The target is holo-[acyl-carrier-protein] synthase from Thermotogae.

Target sequence: MYGLGIDIVEVERIDERISRRILGENEKQIYEQIINNEARRRFLAGRFAVKEALAKALSIRTFDFRSAEFLRSEDGAPVPSETTIDIAGNREVRASISHEKKYVVAVVLVI

Starting binder sequence: QKLEVFVIPAIDDGSGKDVYRAVVFDDDPDNSESSVPLGKFDFSADDGYSEEEIKERAKALVQ

Every structure and binding outcome here is a computed prediction, with no measured affinity behind it.

The first trial makes D13F and S32E on the binder, and predicted binding is flat against the starting design. In the loop at position 13, phenylalanine still packs on target I6 but gives up the aspartate's salt bridge to target K56. E32 keeps a backbone hydrogen bond to target R21 and loses the one to R20. Neither lost contact seems essential, and the starting design remains the current lead.

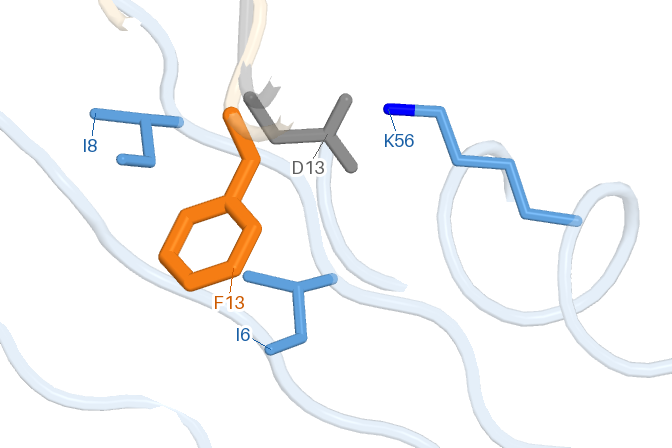
D13F beside target I6, I8 and K56, with the old side chain in gray, the new one in orange and target residues in blue. Each close-up shows one of several predicted models, with close polar atoms joined by dashes; the text goes by what most predictions agree on, which may be fewer bonds.

If the binder takes R21K and S35Y, the complex is predicted to form less readily. On the binder's second strand, lysine preserves the arginine's salt bridges to target D7 and E52. The visible damage is in the following loop: Y35 lies against target R21 and R66 but lacks serine's backbone hydrogen bond to F65, and binder D27 loses its bridge to target R20. That casts suspicion on the tyrosine, though the two edits are not separated.

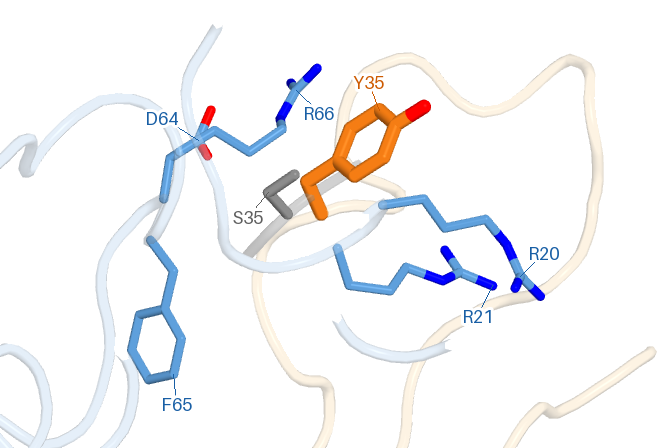
S35Y with target R20, R21, D64, F65 and R66.

The short version for E4D with D27E: likely worse binding. Both binder positions start out paired with R20 and R21, neighboring arginines on a target helix. The shorter D4 still reaches both, while the longer E27 only grazes target R21. The charge is unchanged, so I suspect the extra methylene misplaces the carboxylate at 27. Neither edit is kept.

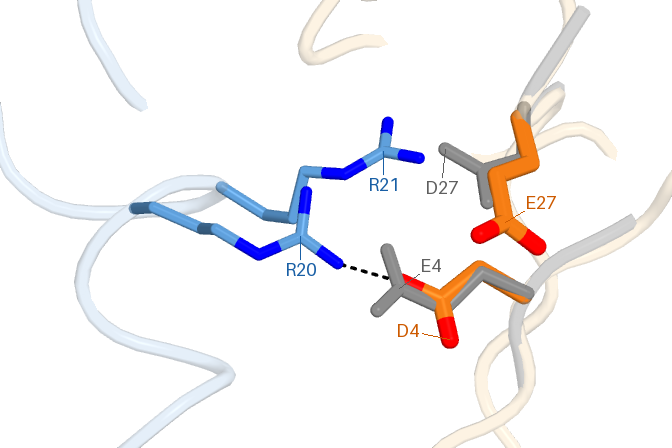
E4D and D27E with target R20 and R21.

For binding to the target, S34P and S35G together are predicted to be beneficial, and this design becomes the current lead. P34 keeps the backbone hydrogen bond to target R21, and G35 keeps the one to F65. Packing actually decreases, as position 35 leaves target R66 and binder V36 leaves F63, so the contacts do not explain the gain. Proline restricts the backbone and glycine permits unusual angles, which together may favor the loop's bound shape.

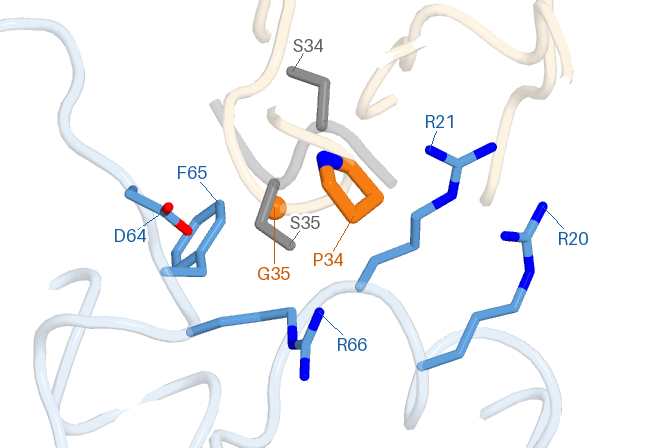
S34P and S35G with target R20, R21, D64, F65 and R66.

Next come P34G and V36T, with predicted binding level with the current lead. G34 bonds to target R21 as proline does, and position 36 shifts from target D64 to F63. Binder N31 and S32 pick up backbone hydrogen bonds to target R21 and R20, while binder F25 slips off F65. These exchanges may cancel, but proline at 34 is apparently not obligatory. The lead is unchanged.

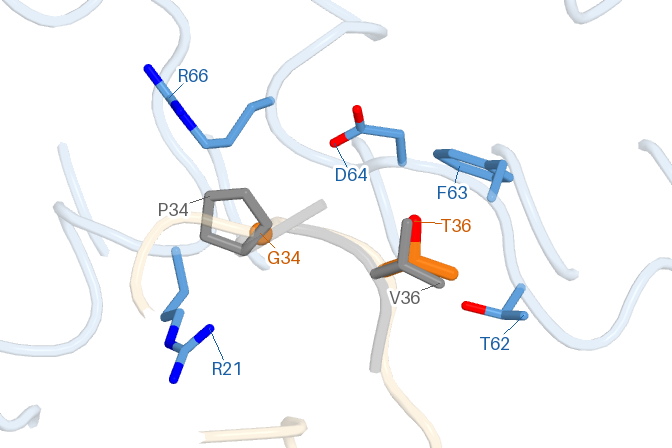
P34G and V36T with target R21, T62, F63, D64 and R66.

With D27T and G35P, the complex is expected to form far less readily. Threonine cannot replace the aspartate's salt bridges to target R20 and R21. Proline has no amide hydrogen, and P35 rests on target D64 without the backbone bond to F65. Binder P34 also loses its bond to target R21, and F25 its contact with F65. Either edit could be costly, since the loop lets go at several points.

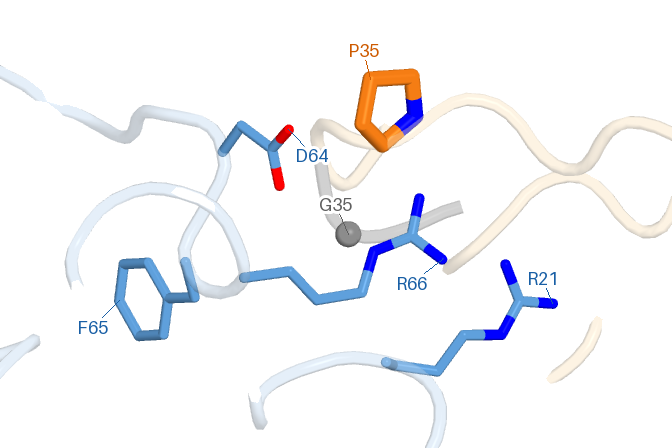
G35P with target R21, D64, F65 and R66.

For P34G with G35S, the short version is likely much worse binding. Both backbone hydrogen bonds survive, and serine again touches target R66. Nearby, however, binder D27 loses both arginine salt bridges and F25 leaves target F65. Since P34G is tolerated alongside V36T, the serine, or its combination with G34, is the likelier cause. The current lead keeps P34 and G35.

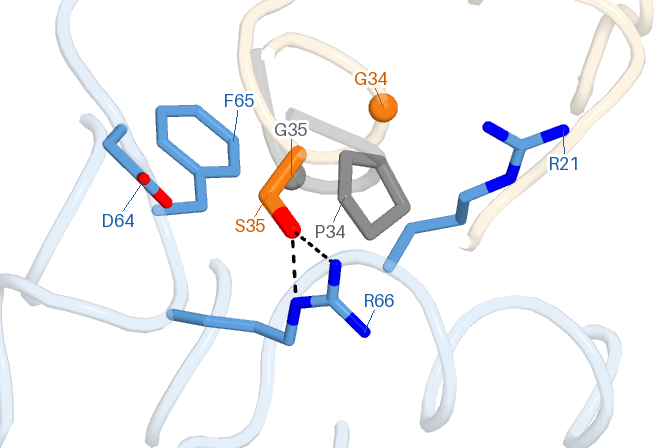
P34G and G35S with target R21, D64, F65 and R66.

The pair E4D and K40E is predicted to be inconsequential for binding and is not carried forward. D4 again bridges target R20 and R21, which supports blaming D27E for the earlier drop. On the third strand, K40 has a salt bridge to target E52 and a hydrogen bond to the R61 backbone. Glutamate loses both and puts like charges together. New packing on target R21 by binder D4 and F6 might compensate, but the contacts do not really explain this tolerance.

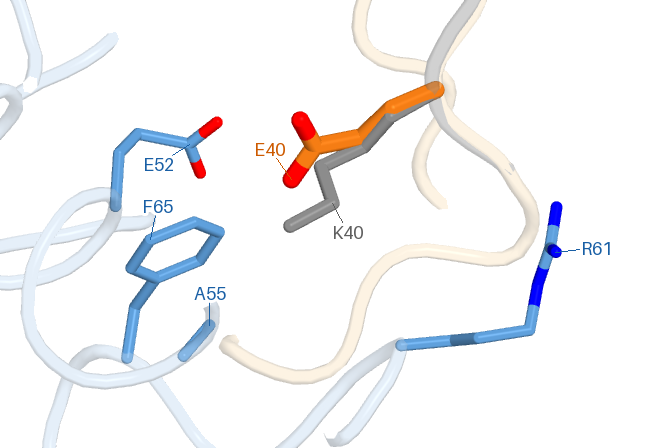
K40E with target E52, A55, R61 and F65.

F25D and P34T on the binder send predicted binding far below the current lead. There is no reliable model of this complex, so I cannot describe new contacts. In the lead, F25 on the second strand sits against target R21 and F65. A small charged side chain is a poor substitute beside an aromatic ring and is my main suspect, although threonine could also disturb the loop.

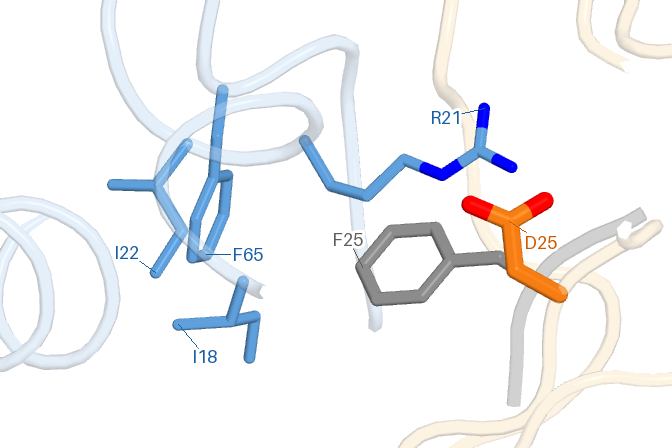
F25D with target I18, R21, I22 and F65.

If the binder carries D13W and G35H, the complex should form less readily, according to the prediction. W13 keeps the contact with target I6 and drops the K56 salt bridge, much as phenylalanine does without apparent cost. H35 retains the backbone bond to target F65, bonds to the R21 backbone and touches R66, but binder D26 loses its bond to target R21. The added contacts bring no net benefit, consistent with this loop preferring glycine, though tryptophan's bulk may contribute.

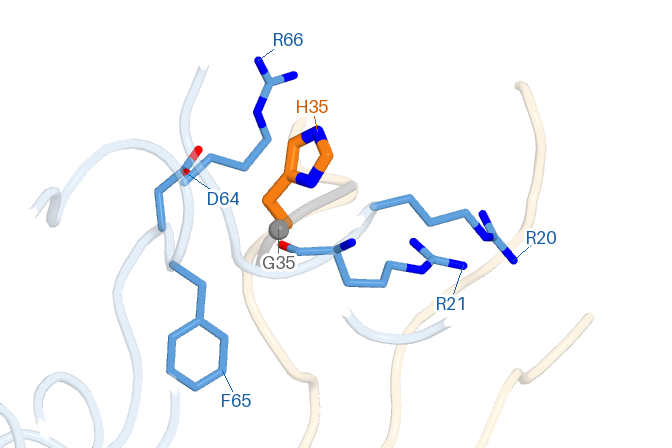
G35H with target R20, R21, D64, F65 and R66.

The verdict on V36H with K40R is likely worse binding. R40 reproduces the lysine's contacts with target E52 and R61. H36 spreads across the target loop from T62 to D64, where valine touches only D64. With that, binder E33 comes near the like-charged D64, and binder F25 moves from target F65 to I18. I read this as an unfavorable shift of the binder loop, without being able to clear the arginine.

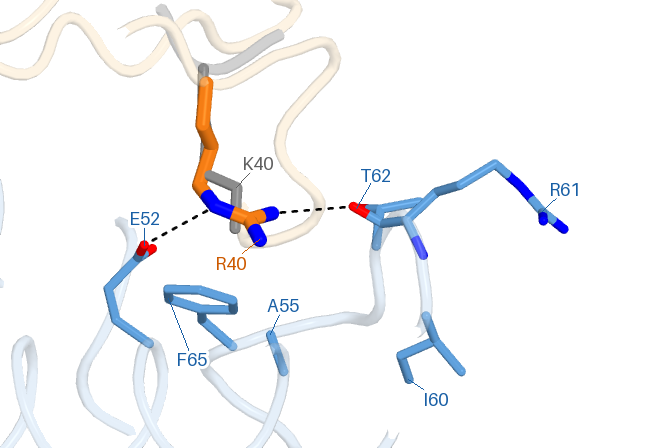
K40R with target E52, A55, I60, R61, T62 and F65.

A10V together with D13P is computed to benefit binding, and both edits join the current lead. V10 packs on target V9, as alanine does, in the stretch where the binder's first strand pairs with a target strand. P13 stays on target I6 without the K56 salt bridge, and binder R21 comes off target F48. No new contact accounts for the gain. Valine's preference for strands and proline's rigidity could both help hold this segment in its bound shape.

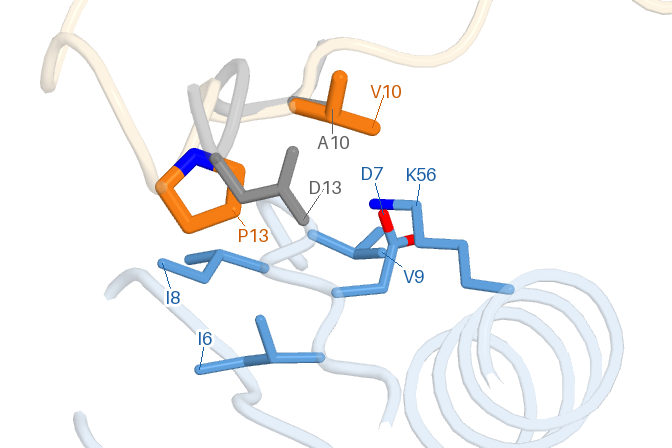
A10V and D13P with target I6, D7, I8, V9 and K56.

With V23L and K40Y on the binder, predicted binding is down against the current lead. L23 on the second strand still meets target F48. Y40 hydrogen-bonds to target E52 but loses the salt bridge and the bond to R61, and binder F25 leaves target F65. Because the K40E design tolerates losing those lysine contacts, crowding by one or both larger side chains is a more plausible explanation.

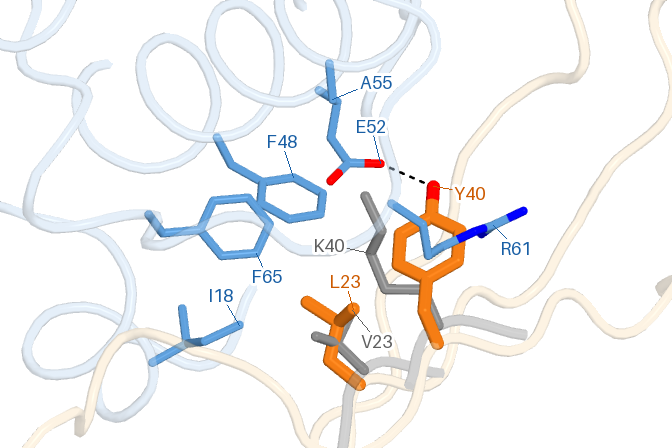
V23L and K40Y with target I18, F48, E52, A55, R61 and F65.

Give the binder I11V and F25L, and the complex is predicted to form less readily. V11 keeps the backbone pairing with target I8 and still packs on I8 and Y103, though with one carbon fewer. L25 reaches target R21 but not F65, and binder P37 loses F65 too. A new hydrogen bond from binder Y20 to target R13 does not make up the difference. Both edits shrink hydrophobic side chains, so thinner packing is the probable cost.

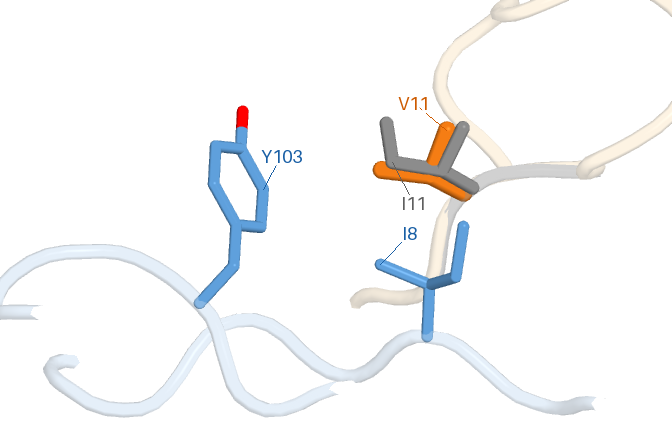
I11V with target I8 and Y103.

In short, E4D with P9G likely changes nothing in binding, and the current lead stands. D4 once more holds both target arginines and adds packing on R21. G9 gives up proline's packing on target E10 and R13 but keeps the backbone hydrogen bond to E10. At position 9, the strand pairing seems to matter more than the side chain.

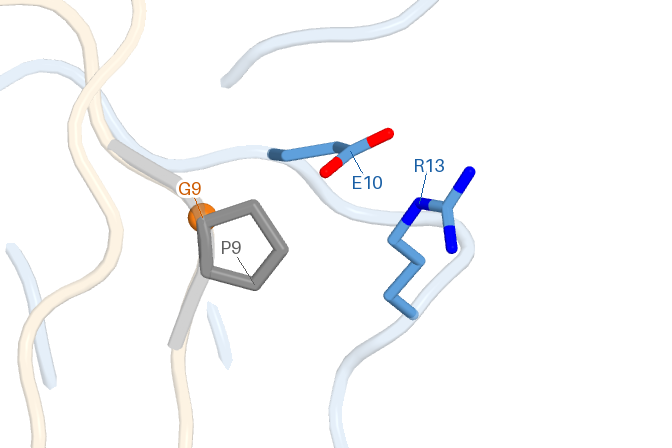
P9G with target E10 and R13.

For binding, I11F and R21V are predicted to be harmful. F11 stays paired with target I8 but loses Y103, and binder V10 comes away from target V9, hinting that the ring fits poorly in this strand. Binder V21 makes no lasting contact with the target, where arginine bridges D7 and E52. Either the altered packing or the loss of a charge partner for those two acids could explain the drop.

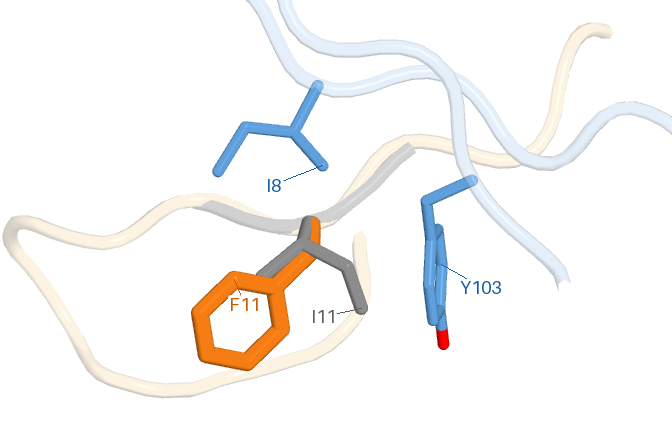
I11F with target I8 and Y103.

F25Y and K40M on the binder put predicted binding far below the current lead. M40 lies against target E52 with none of lysine's polar contacts. Y25 keeps target R21, but both it and binder P37 lose F65, as in the F25L design. Given the tolerance of K40E, I suspect that the added hydroxyl is hard to accommodate beside F65, although methionine may share the blame.

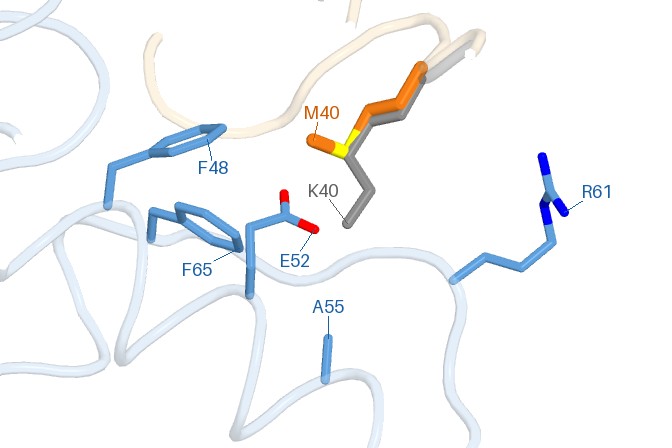
K40M with target F48, E52, A55, R61 and F65.

If the binder undergoes R21L and K40N, the complex is expected to form less readily. L21 packs on target F48 but cannot bridge D7 and E52. N40 offers E52 only a hydrogen bond and loses the R61 backbone. Target E52 now has neither of its positive partners, and hydrophobic contact seems an inadequate replacement. The current lead is retained.

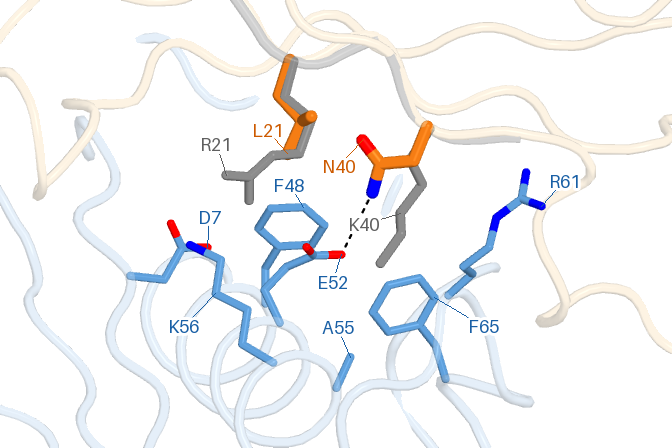
R21L and K40N with target D7, F48, E52, A55, K56, R61 and F65.

The best design overall carries A10V, D13P, S34P and S35G. Its predicted binding is far better than the starting design's, and its interface is modelled with confidence.

Final binder sequence: QKLEVFVIPVIDPGSGKDVYRAVVFDDDPDNSEPGVPLGKFDFSADDGYSEEEIKERAKALVQ

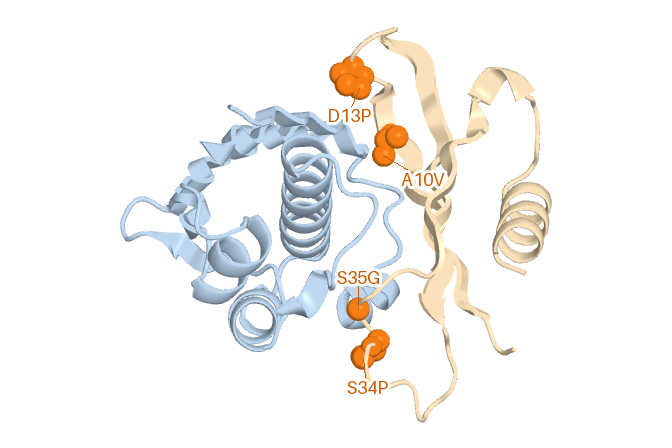
The final complex, with the target in pale blue, the binder in pale orange and the side chains that differ from the start as orange spheres.

The predictions favor a binder that pairs its first strand with target I8 and E10, through the backbone at binder positions 11 and 9. Isoleucine at 11 fares better than the designs with valine or phenylalanine, and V10 with P13 is the preferred combination against target V9 and I6. Binder F6, I8 and V23 cover the surface around target I18 and F48, though F6 and I8 are never varied. Phenylalanine is favored at 25, against target R21 and F65, since every design replacing it does worse.

For charge, the predictions favor an acid of either length at binder position 4 and aspartate at 27, facing the target's R20 and R21, with arginine at binder position 21 facing D7 and E52. The salt bridges from binder positions 13 and 40 appear dispensable, although no replacement of K40 brings a gain. The loop running past target F65 does best with glycine at 35, preceded by proline or, alongside T36, another glycine. The things to avoid are a side chain at 35, extra bulk at 23 or 36, and an uncharged residue at 21, remembering that each is inferred from edits made in pairs.